Reading a minibinder interface on thiosulfate sulfurtransferase

The surface covered by the binder is mostly helical, with a loop running into the start of one helix. It mixes small polar side chains with a few nonpolar ones and has an acidic residue at its rim. It belongs to a mitochondrial thiosulfate sulfurtransferase from the swallowtail butterflies (Papilionidae), and the sequence used may be just one domain. The binder has 63 residues and meets it with two helices.

Target sequence: MSLRFFTRMILPNTINKLQMLNISAYNLNKTLPSLRTSSLNLPINTNQSRRLYSEDAKLQEMIVDCEYVKNATSNKNILIVDVREPDEVKEHGKIPNSINIPLGNVTTALNSLSEKEFEQMYGQKKPSEDNEIIFYCMIGKRSGMAQQNALSVGYKNAKNYVGSWTDWTSKIQ

Starting binder: PSPEELEEIVKQEINKIILPMWRAVAEAKKAYIKKYGDKNKKVMKLFAAAIKGLDELQLKVFQ

Modelled complex:
């Protein structure tokens, strides 16, 4: 694909998506006046209490909290995946019965490893596409990306523990 | 929006294009295995390389 085809065929589509995103941001400001003050007001707790629109409601339904994850640690049908780097796991600890798959390896692990290779590498059975997977990291950003990556390769029941390790350690002693 | 917020919006827009590429590779692999099985190791390695390439692309975009 020549550079001229790239600029003529790809850029107009990207511009359209950016325009749609700008329209969505404008509409959010109209419906949520408390968010109009500055671009630095993005703590997830503040937005959670003030949002009343369908896209955020769908994202909330795919987010799990500490109690849900606590109960999931004893459910053999739910896989809990820590997407932090290994040195973070060594330093901070982990959620019981979780496995560590760094973010950059999630889609390879779920799509490219055989069941035998997955179990050999991570010590648990490779999940089927219908199994529930809960992703977590330190604060919830990497695990949100991991959730989207798992969905893209067919894992329909991928969830995100948004508070992640930070929330876990604040609530579980 | 701040320059950092605009950069994040662009990264998210690029990622929204990357995600369907993973799905297309995963679906093509499923269709291949359904018809031919998974015993052709050269083809399985090509599917794995496509997945890995998209993994690396995503990491570079968000770096």

All structures and outcomes here are computed, so every verdict on binding is a prediction and not a measurement.

At the start, the binder's first helix lies along target Gln148, Asn149, Ser152 and Val153 and also reaches Thr107, Asn111 and Glu129. Its second helix crosses target Gly104, Thr107, Thr108, Asn111, Met145 and Asn149. Each mutant is built from the best design so far, called the reference, and compared with it. Mutations always refer to the binder.

E5Y replaces Glu5, which sits early in the first helix and has no lasting contact with the target. The mutation is predicted to be tolerated, with no real change, and the reference stays. The binder settles a little differently, but the tyrosine finds no regular partner either, which probably explains the indifference.

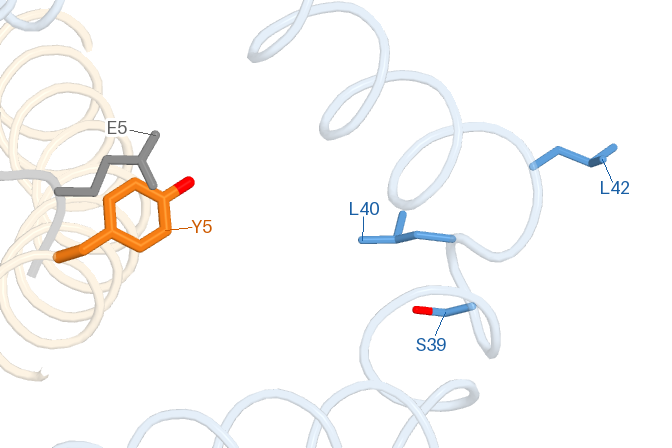
E5Y near target Ser39, Leu40 and Leu42, with the old side chain in gray, the new one in orange and target residues in blue. Only one of the repeated predictions is pictured each time, with dashes for its possible hydrogen bonds; the description keeps to bonds found in a majority of the models.

W22E+A26I alters two first-helix residues. Trp22 hydrogen-bonds to target Thr107 and rests against Thr107, Asn149 and Val153, while Ala26 touches Val153. The pair is predicted to be severely damaging. No reliable placement of the binder emerges. Trading a large ring for a charge could be responsible, as could crowding by isoleucine, and the two cannot be separated here.

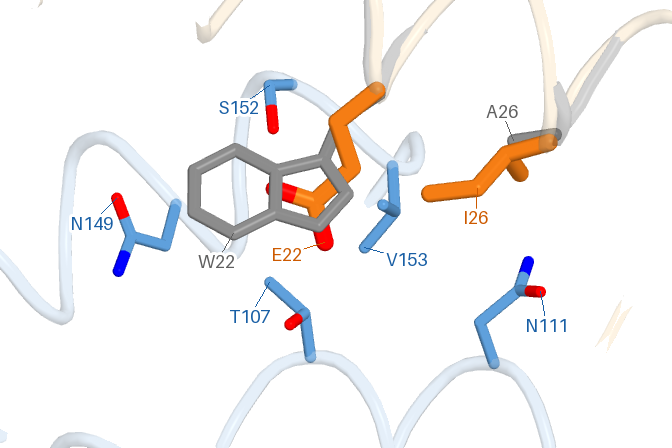
W22E+A26I overlaid on the reference pose, with target Thr107, Asn149 and Val153.

K30H changes Lys30, a first-helix residue that forms a salt bridge with target Glu129. The modelled interface deteriorates sharply. Histidine makes no persistent contact, and as the binder moves, Arg23 loses its backbone hydrogen bond to target Ser152, though Leu19 gains contact with Asn149. Histidine is shorter than lysine and mostly uncharged, so it is probably a poor partner for the glutamate.

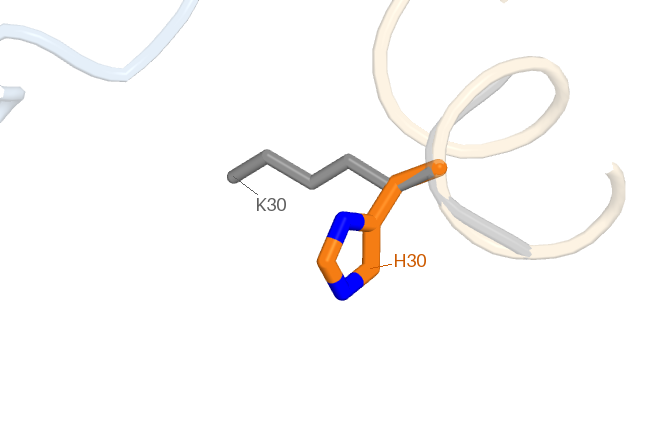
The site of K30H, with no target residue near enough to draw.

In the second helix, D55A removes an aspartate that hydrogen-bonds to target Thr107 and Thr108. This is predicted to diminish binding greatly. The model can no longer place the binder with confidence. A methyl group cannot accept hydrogen bonds, so the loss of the links to both threonines is the likely cause.

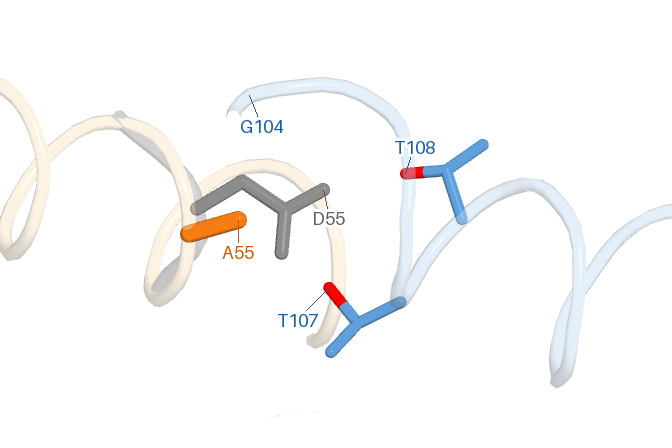
D55A overlaid on the reference pose, with target Gly104, Thr107 and Thr108.

K29H exchanges Lys29 of the first helix, which donates a hydrogen bond to the backbone of target Asn111. The change is predicted to be very harmful. Histidine still hydrogen-bonds to Asn111, but no longer to its backbone, and the binder is displaced. Lysine's reach and charged tip may suit the backbone carbonyl in a way that a short ring cannot.

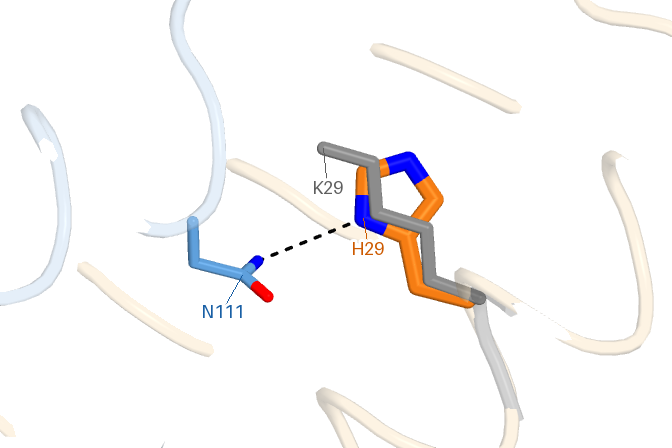
K29H beside target Asn111.

I17V+P20R changes Ile17 and Pro20 in the first helix, neither of which holds a contact with the target. The modelled interface improves, and this mutant becomes the reference. The binder adjusts its position, yet neither new residue engages the target, so direct contacts do not explain the gain. Removing a mid-helix proline may regularize the helix, but neither mutation is tested alone and the credit belongs to the pair.

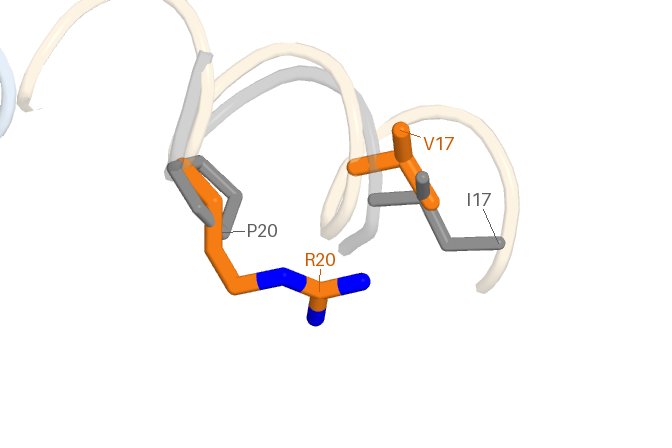
The sites of I17V+P20R, with no target residue near enough to draw.

D55E lengthens the acidic side chain by one carbon. In the current reference, Asp55 touches target Gly104 and hydrogen-bonds to Thr107 and Thr108, including the Thr108 backbone. The mutation is predicted to boost binding and is carried forward. Glu55 lies against Gly104, Asn105 and Thr107, and hydrogen-bonds to the backbone of Val106, Thr107 and Thr108 as well as the Thr108 side chain. In the adjusted complex, binder Lys52 also bonds to target Asn105 and the Gly104 backbone.

The likely reason is a general one. The first turn of a helix has backbone NH groups with no partners inside the helix, and these welcome a negative charge. Target Val106 to Thr108 form such a turn, and glutamate seems to reach it better than aspartate does.

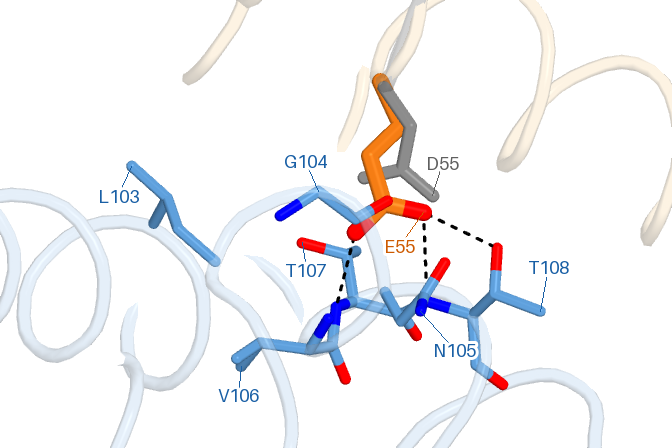
D55E with the target stretch from Leu103 to Thr108.

K52V replaces that second-helix lysine, with its hydrogen bonds to target Asn105 and the Gly104 backbone. The substitution is predicted to be highly damaging. No dependable complex is obtained. Valine is too short and nonpolar to make those bonds, and its branched shape suits a helix less well, so either effect may contribute.

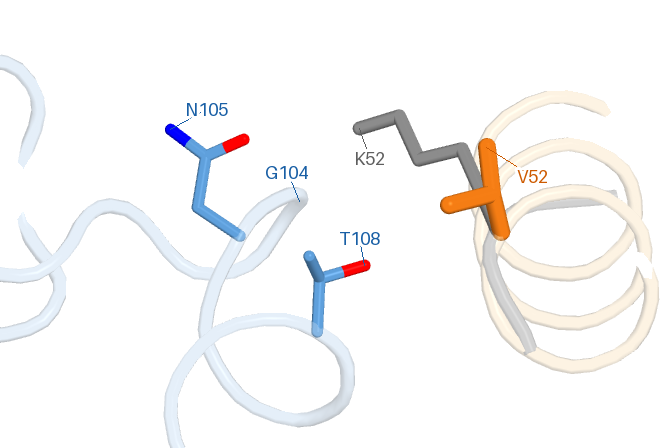
K52V overlaid on the reference pose, with target Gly104, Asn105 and Thr108.

E55I puts isoleucine in place of the glutamate bonded to target Val106, Thr107 and Thr108. Predicted binding diminishes steeply. The binder's position becomes uncertain, presumably because a hydrocarbon side chain offers nothing to the exposed NH groups and may shield them from water as well.

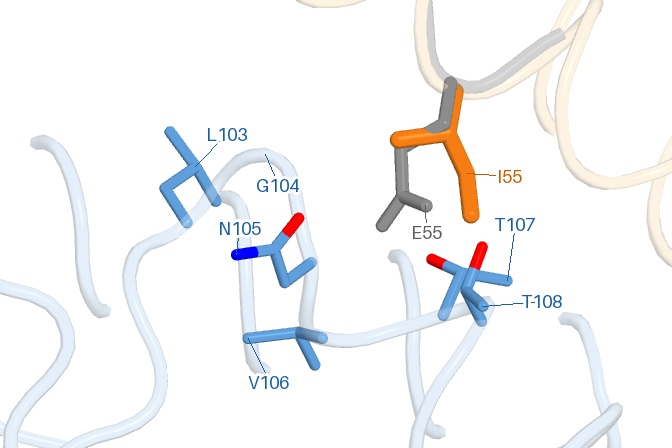
E55I overlaid on the reference pose, with target Leu103 through Thr108.

L19F enlarges Leu19, which lies in the first helix against target Gln148, Asn149 and Ser152. The modelled interface deteriorates badly, and no trustworthy arrangement remains. Both side chains are nonpolar, so shape is the probable issue: a rigid ring may not fit where leucine nestles against the target helix.

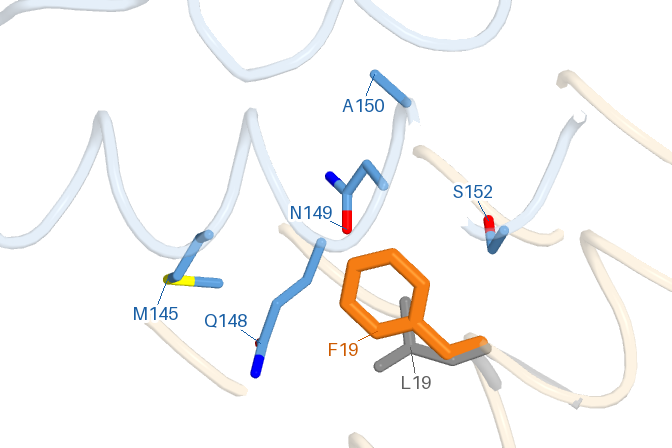
L19F overlaid on the reference pose, with target Gln148, Asn149 and Ser152.

R23Q concerns Arg23, one turn further along, whose backbone hydrogen-bonds to the backbone of target Ser152. The exchange is predicted to be harmless but brings no gain, so the reference is kept. Gln23 only grazes Ser152, and with the binder repositioned, Lys52 loses its bond to the target Gly104 backbone. Neither of these backbone bonds seems essential, and nor does the arginine's charge.

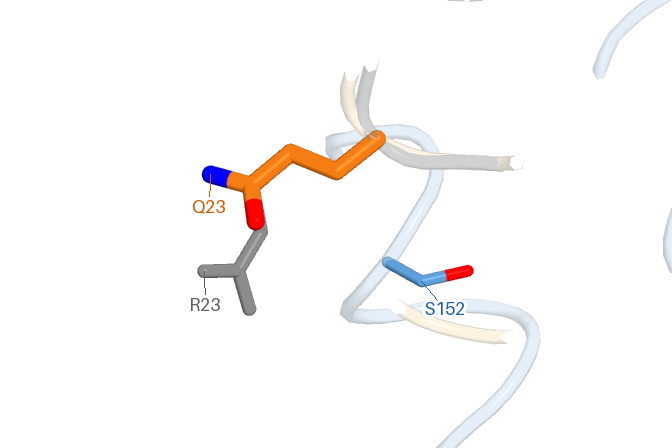
R23Q beside target Ser152.

K16P introduces proline at Lys16, a first-helix position with no regular target partner in the reference. This is predicted to be harmful, though less so than the earlier losses. Pro16 makes no lasting contact either, and the binder sits differently. Proline lacks the backbone NH that a helix needs, so the cost plausibly comes from distorting the binder itself.

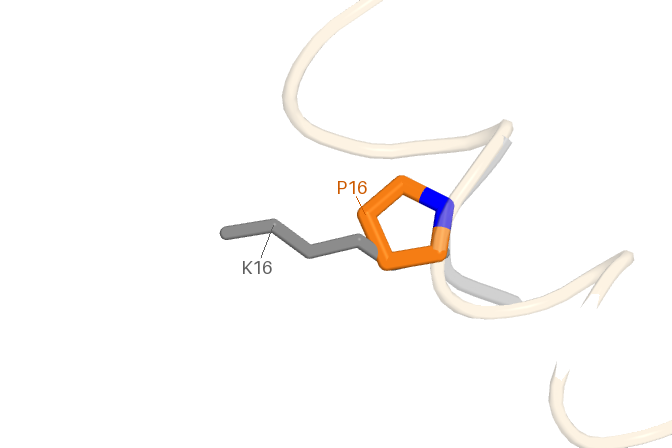
The site of K16P, with no target residue near enough to draw.

F62R changes Phe62, which rests on target Met145 near the end of the second helix. The mutation is predicted to be strongly damaging. The model finds no convincing way to seat the binder. An aromatic face pairs well with methionine's nonpolar, sulfur-containing side chain, and a charged arginine probably cannot replace that contact.

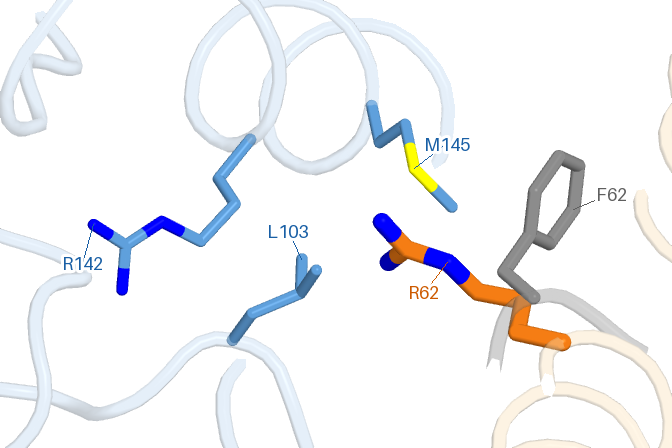
F62R overlaid on the reference pose, with target Leu103, Arg142 and Met145.

E55Y offers a tyrosine to the turn at target Val106 to Thr108, where Glu55 makes its hydrogen bonds. Here the prediction is for greatly diminished binding, with no well-defined complex. Tyrosine can hydrogen-bond, but a single neutral hydroxyl on a bulky ring is unlikely to satisfy several donors as a carboxylate does.

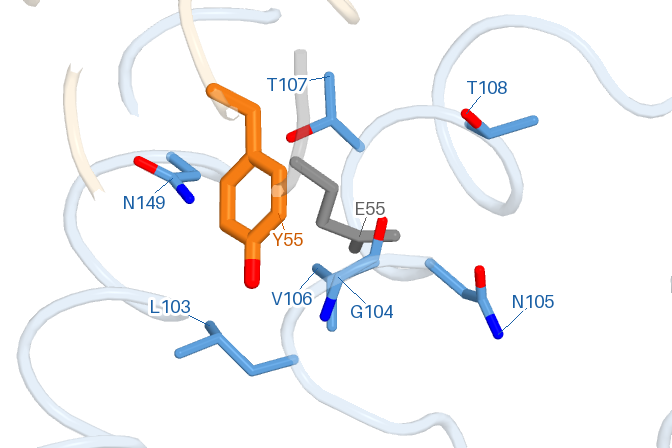
E55Y with target Leu103 through Thr108 and Asn149.

S2V replaces Ser2, in the loop at the binder's amino terminus, which has no settled contact with the target. It is predicted to be tolerated without benefit and is not retained. Although the binder moves somewhat, valine also stays unengaged, as one might expect at a chain end outside the interface.

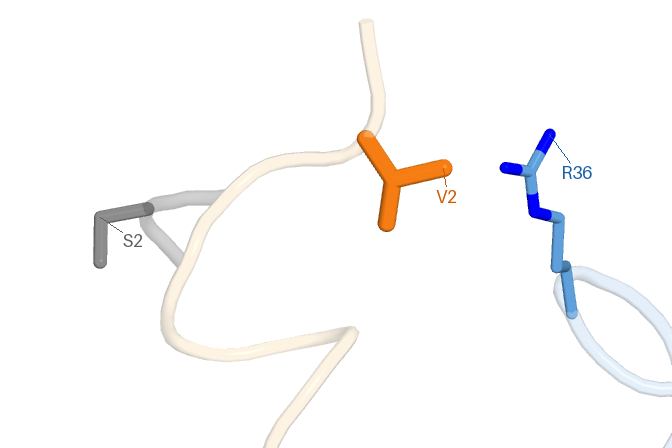
S2V near target Arg36.

E55N substitutes a neutral amide for the carboxylate that bonds to target Val106, Thr107 and Thr108. The modelled interface deteriorates drastically. Again the binder cannot be placed reliably. Asparagine is about the size of the aspartate that held this site in the starting design, so shortness alone is an unlikely explanation. Together with the alanine, isoleucine and tyrosine mutants, this points to a need for the negatively charged carboxylate.

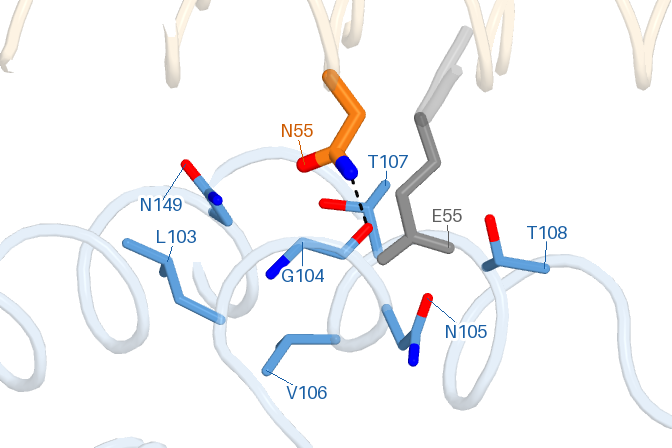
E55N with target Leu103 through Thr108 and Asn149.

W22F reduces the ring system of Trp22, which in this reference leans on target Thr107, Asn149 and Val153 without its original hydrogen bond. The mutation is predicted to be advantageous, and the mutant becomes the reference. Phe22 keeps the contacts with Thr107 and Asn149 and gives up Val153, while binder Arg23 loses its backbone bond to Ser152. The contacts alone do not account for the gain. Perhaps the smaller ring lets the binder seat itself more comfortably while still covering this spot.

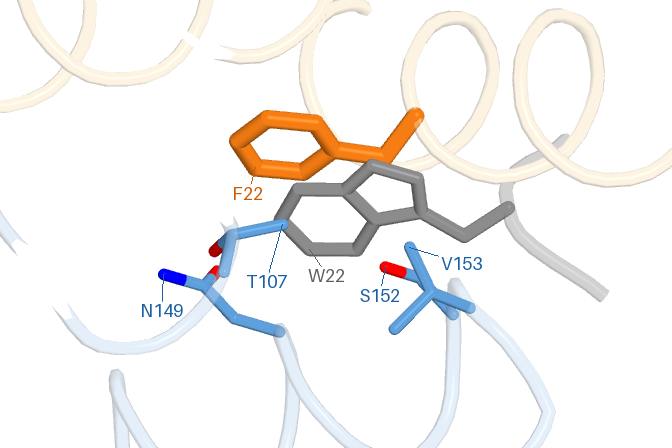
W22F with target Thr107, Asn149, Ser152 and Val153.

K29Y+E55I changes both helices, replacing the lysine bonded to the backbone of target Asn111 and the glutamate bonded to Val106, Thr107 and Thr108. The combination is predicted to be very damaging. Tyr29 merely brushes Asn111 and Ser112, and Ile55 touches Gly104 and Thr107 without hydrogen bonds. The binder moves, taking Leu59 off target Gly104. New hydrogen bonds from binder Asn15 to Gln148 and from Lys30 to the Val153 backbone do not compensate. E55I alone was already very costly on an earlier reference, so it may be enough to explain the result, and the effect of K29Y remains unknown.

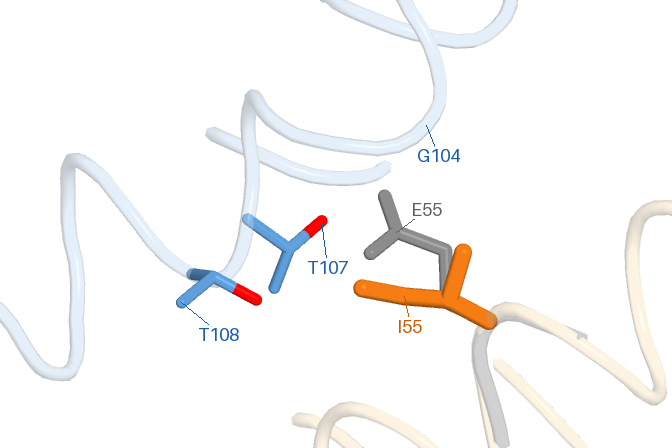
The E55I mutation of this pair, with target Gly104, Thr107 and Thr108.

Q58L replaces Gln58 in the second helix, which lies against target Met145 and hydrogen-bonds to Asn149. Leucine here is predicted to be seriously harmful. No credible placement of the binder results. Leucine might suit the methionine, but it cannot pair with the asparagine's amide, and that missing bond is the likely cost.

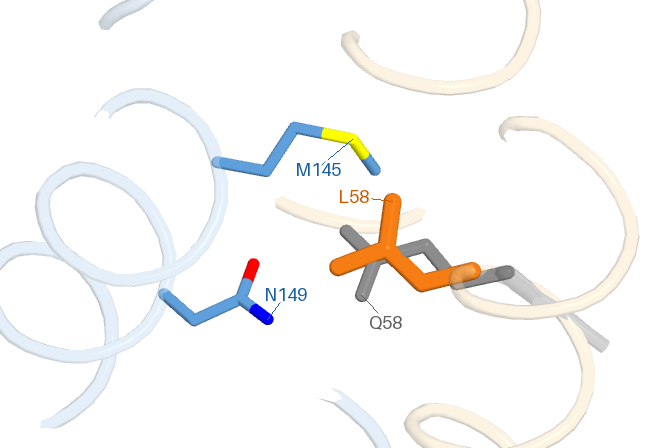
Q58L overlaid on the reference pose, with target Met145 and Asn149.

The best design overall carries I17V+P20R+W22F+D55E. Its modelled interface is a confident one and is greatly improved over the start. In this complex, binder Glu13 and Lys16 also touch target Thr14 and Ile23, respectively, and Leu59 covers both Leu103 and Gly104.

Final binder: PSPEELEEIVKQEINKVILRMFRAVAEAKKAYIKKYGDKNKKVMKLFAAAIKGLEELQLKVFQ

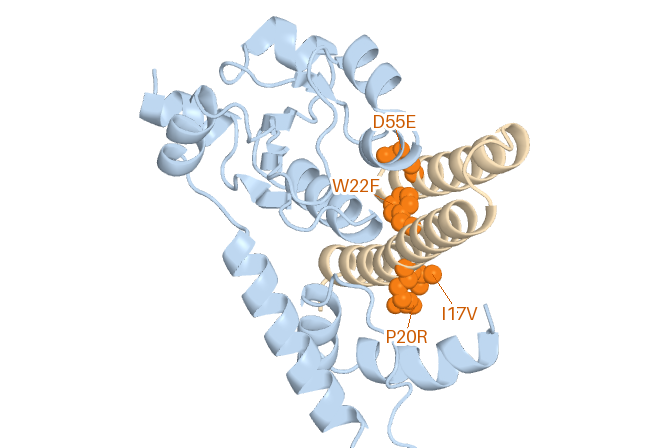
The whole final complex, with the target in pale blue, the binder in pale orange and the side chains that differ from the start as orange spheres.

For this target, the predictions favor above all a carboxylate at binder position 55, facing the helix start at target Val106 to Thr108, with glutamate preferred to aspartate. Around it they favor polar residues matched to their partners: Gln58 for target Asn149, Lys29 for the Asn111 backbone and Lys30 for Glu129. Lysine is also preferred to valine at 52, although its hydrogen bonds do not persist in the final complex.

The nonpolar contacts appear to depend on fit. The predictions favor leucine at 19 against target Gln148, Asn149 and Ser152, phenylalanine over tryptophan at 22 against Thr107 and Asn149, and phenylalanine at 62 on Met145. They also favor Val17 and Arg20 as a pair, while positions 2, 5 and 23 accept the substitutions tried. The choices to avoid, by these predictions, are a neutral residue at 55, histidine at 29 or 30, a bulky ring at 19, leucine at 58, arginine at 62, Glu22 together with Ile26, and proline at 16 within the first helix.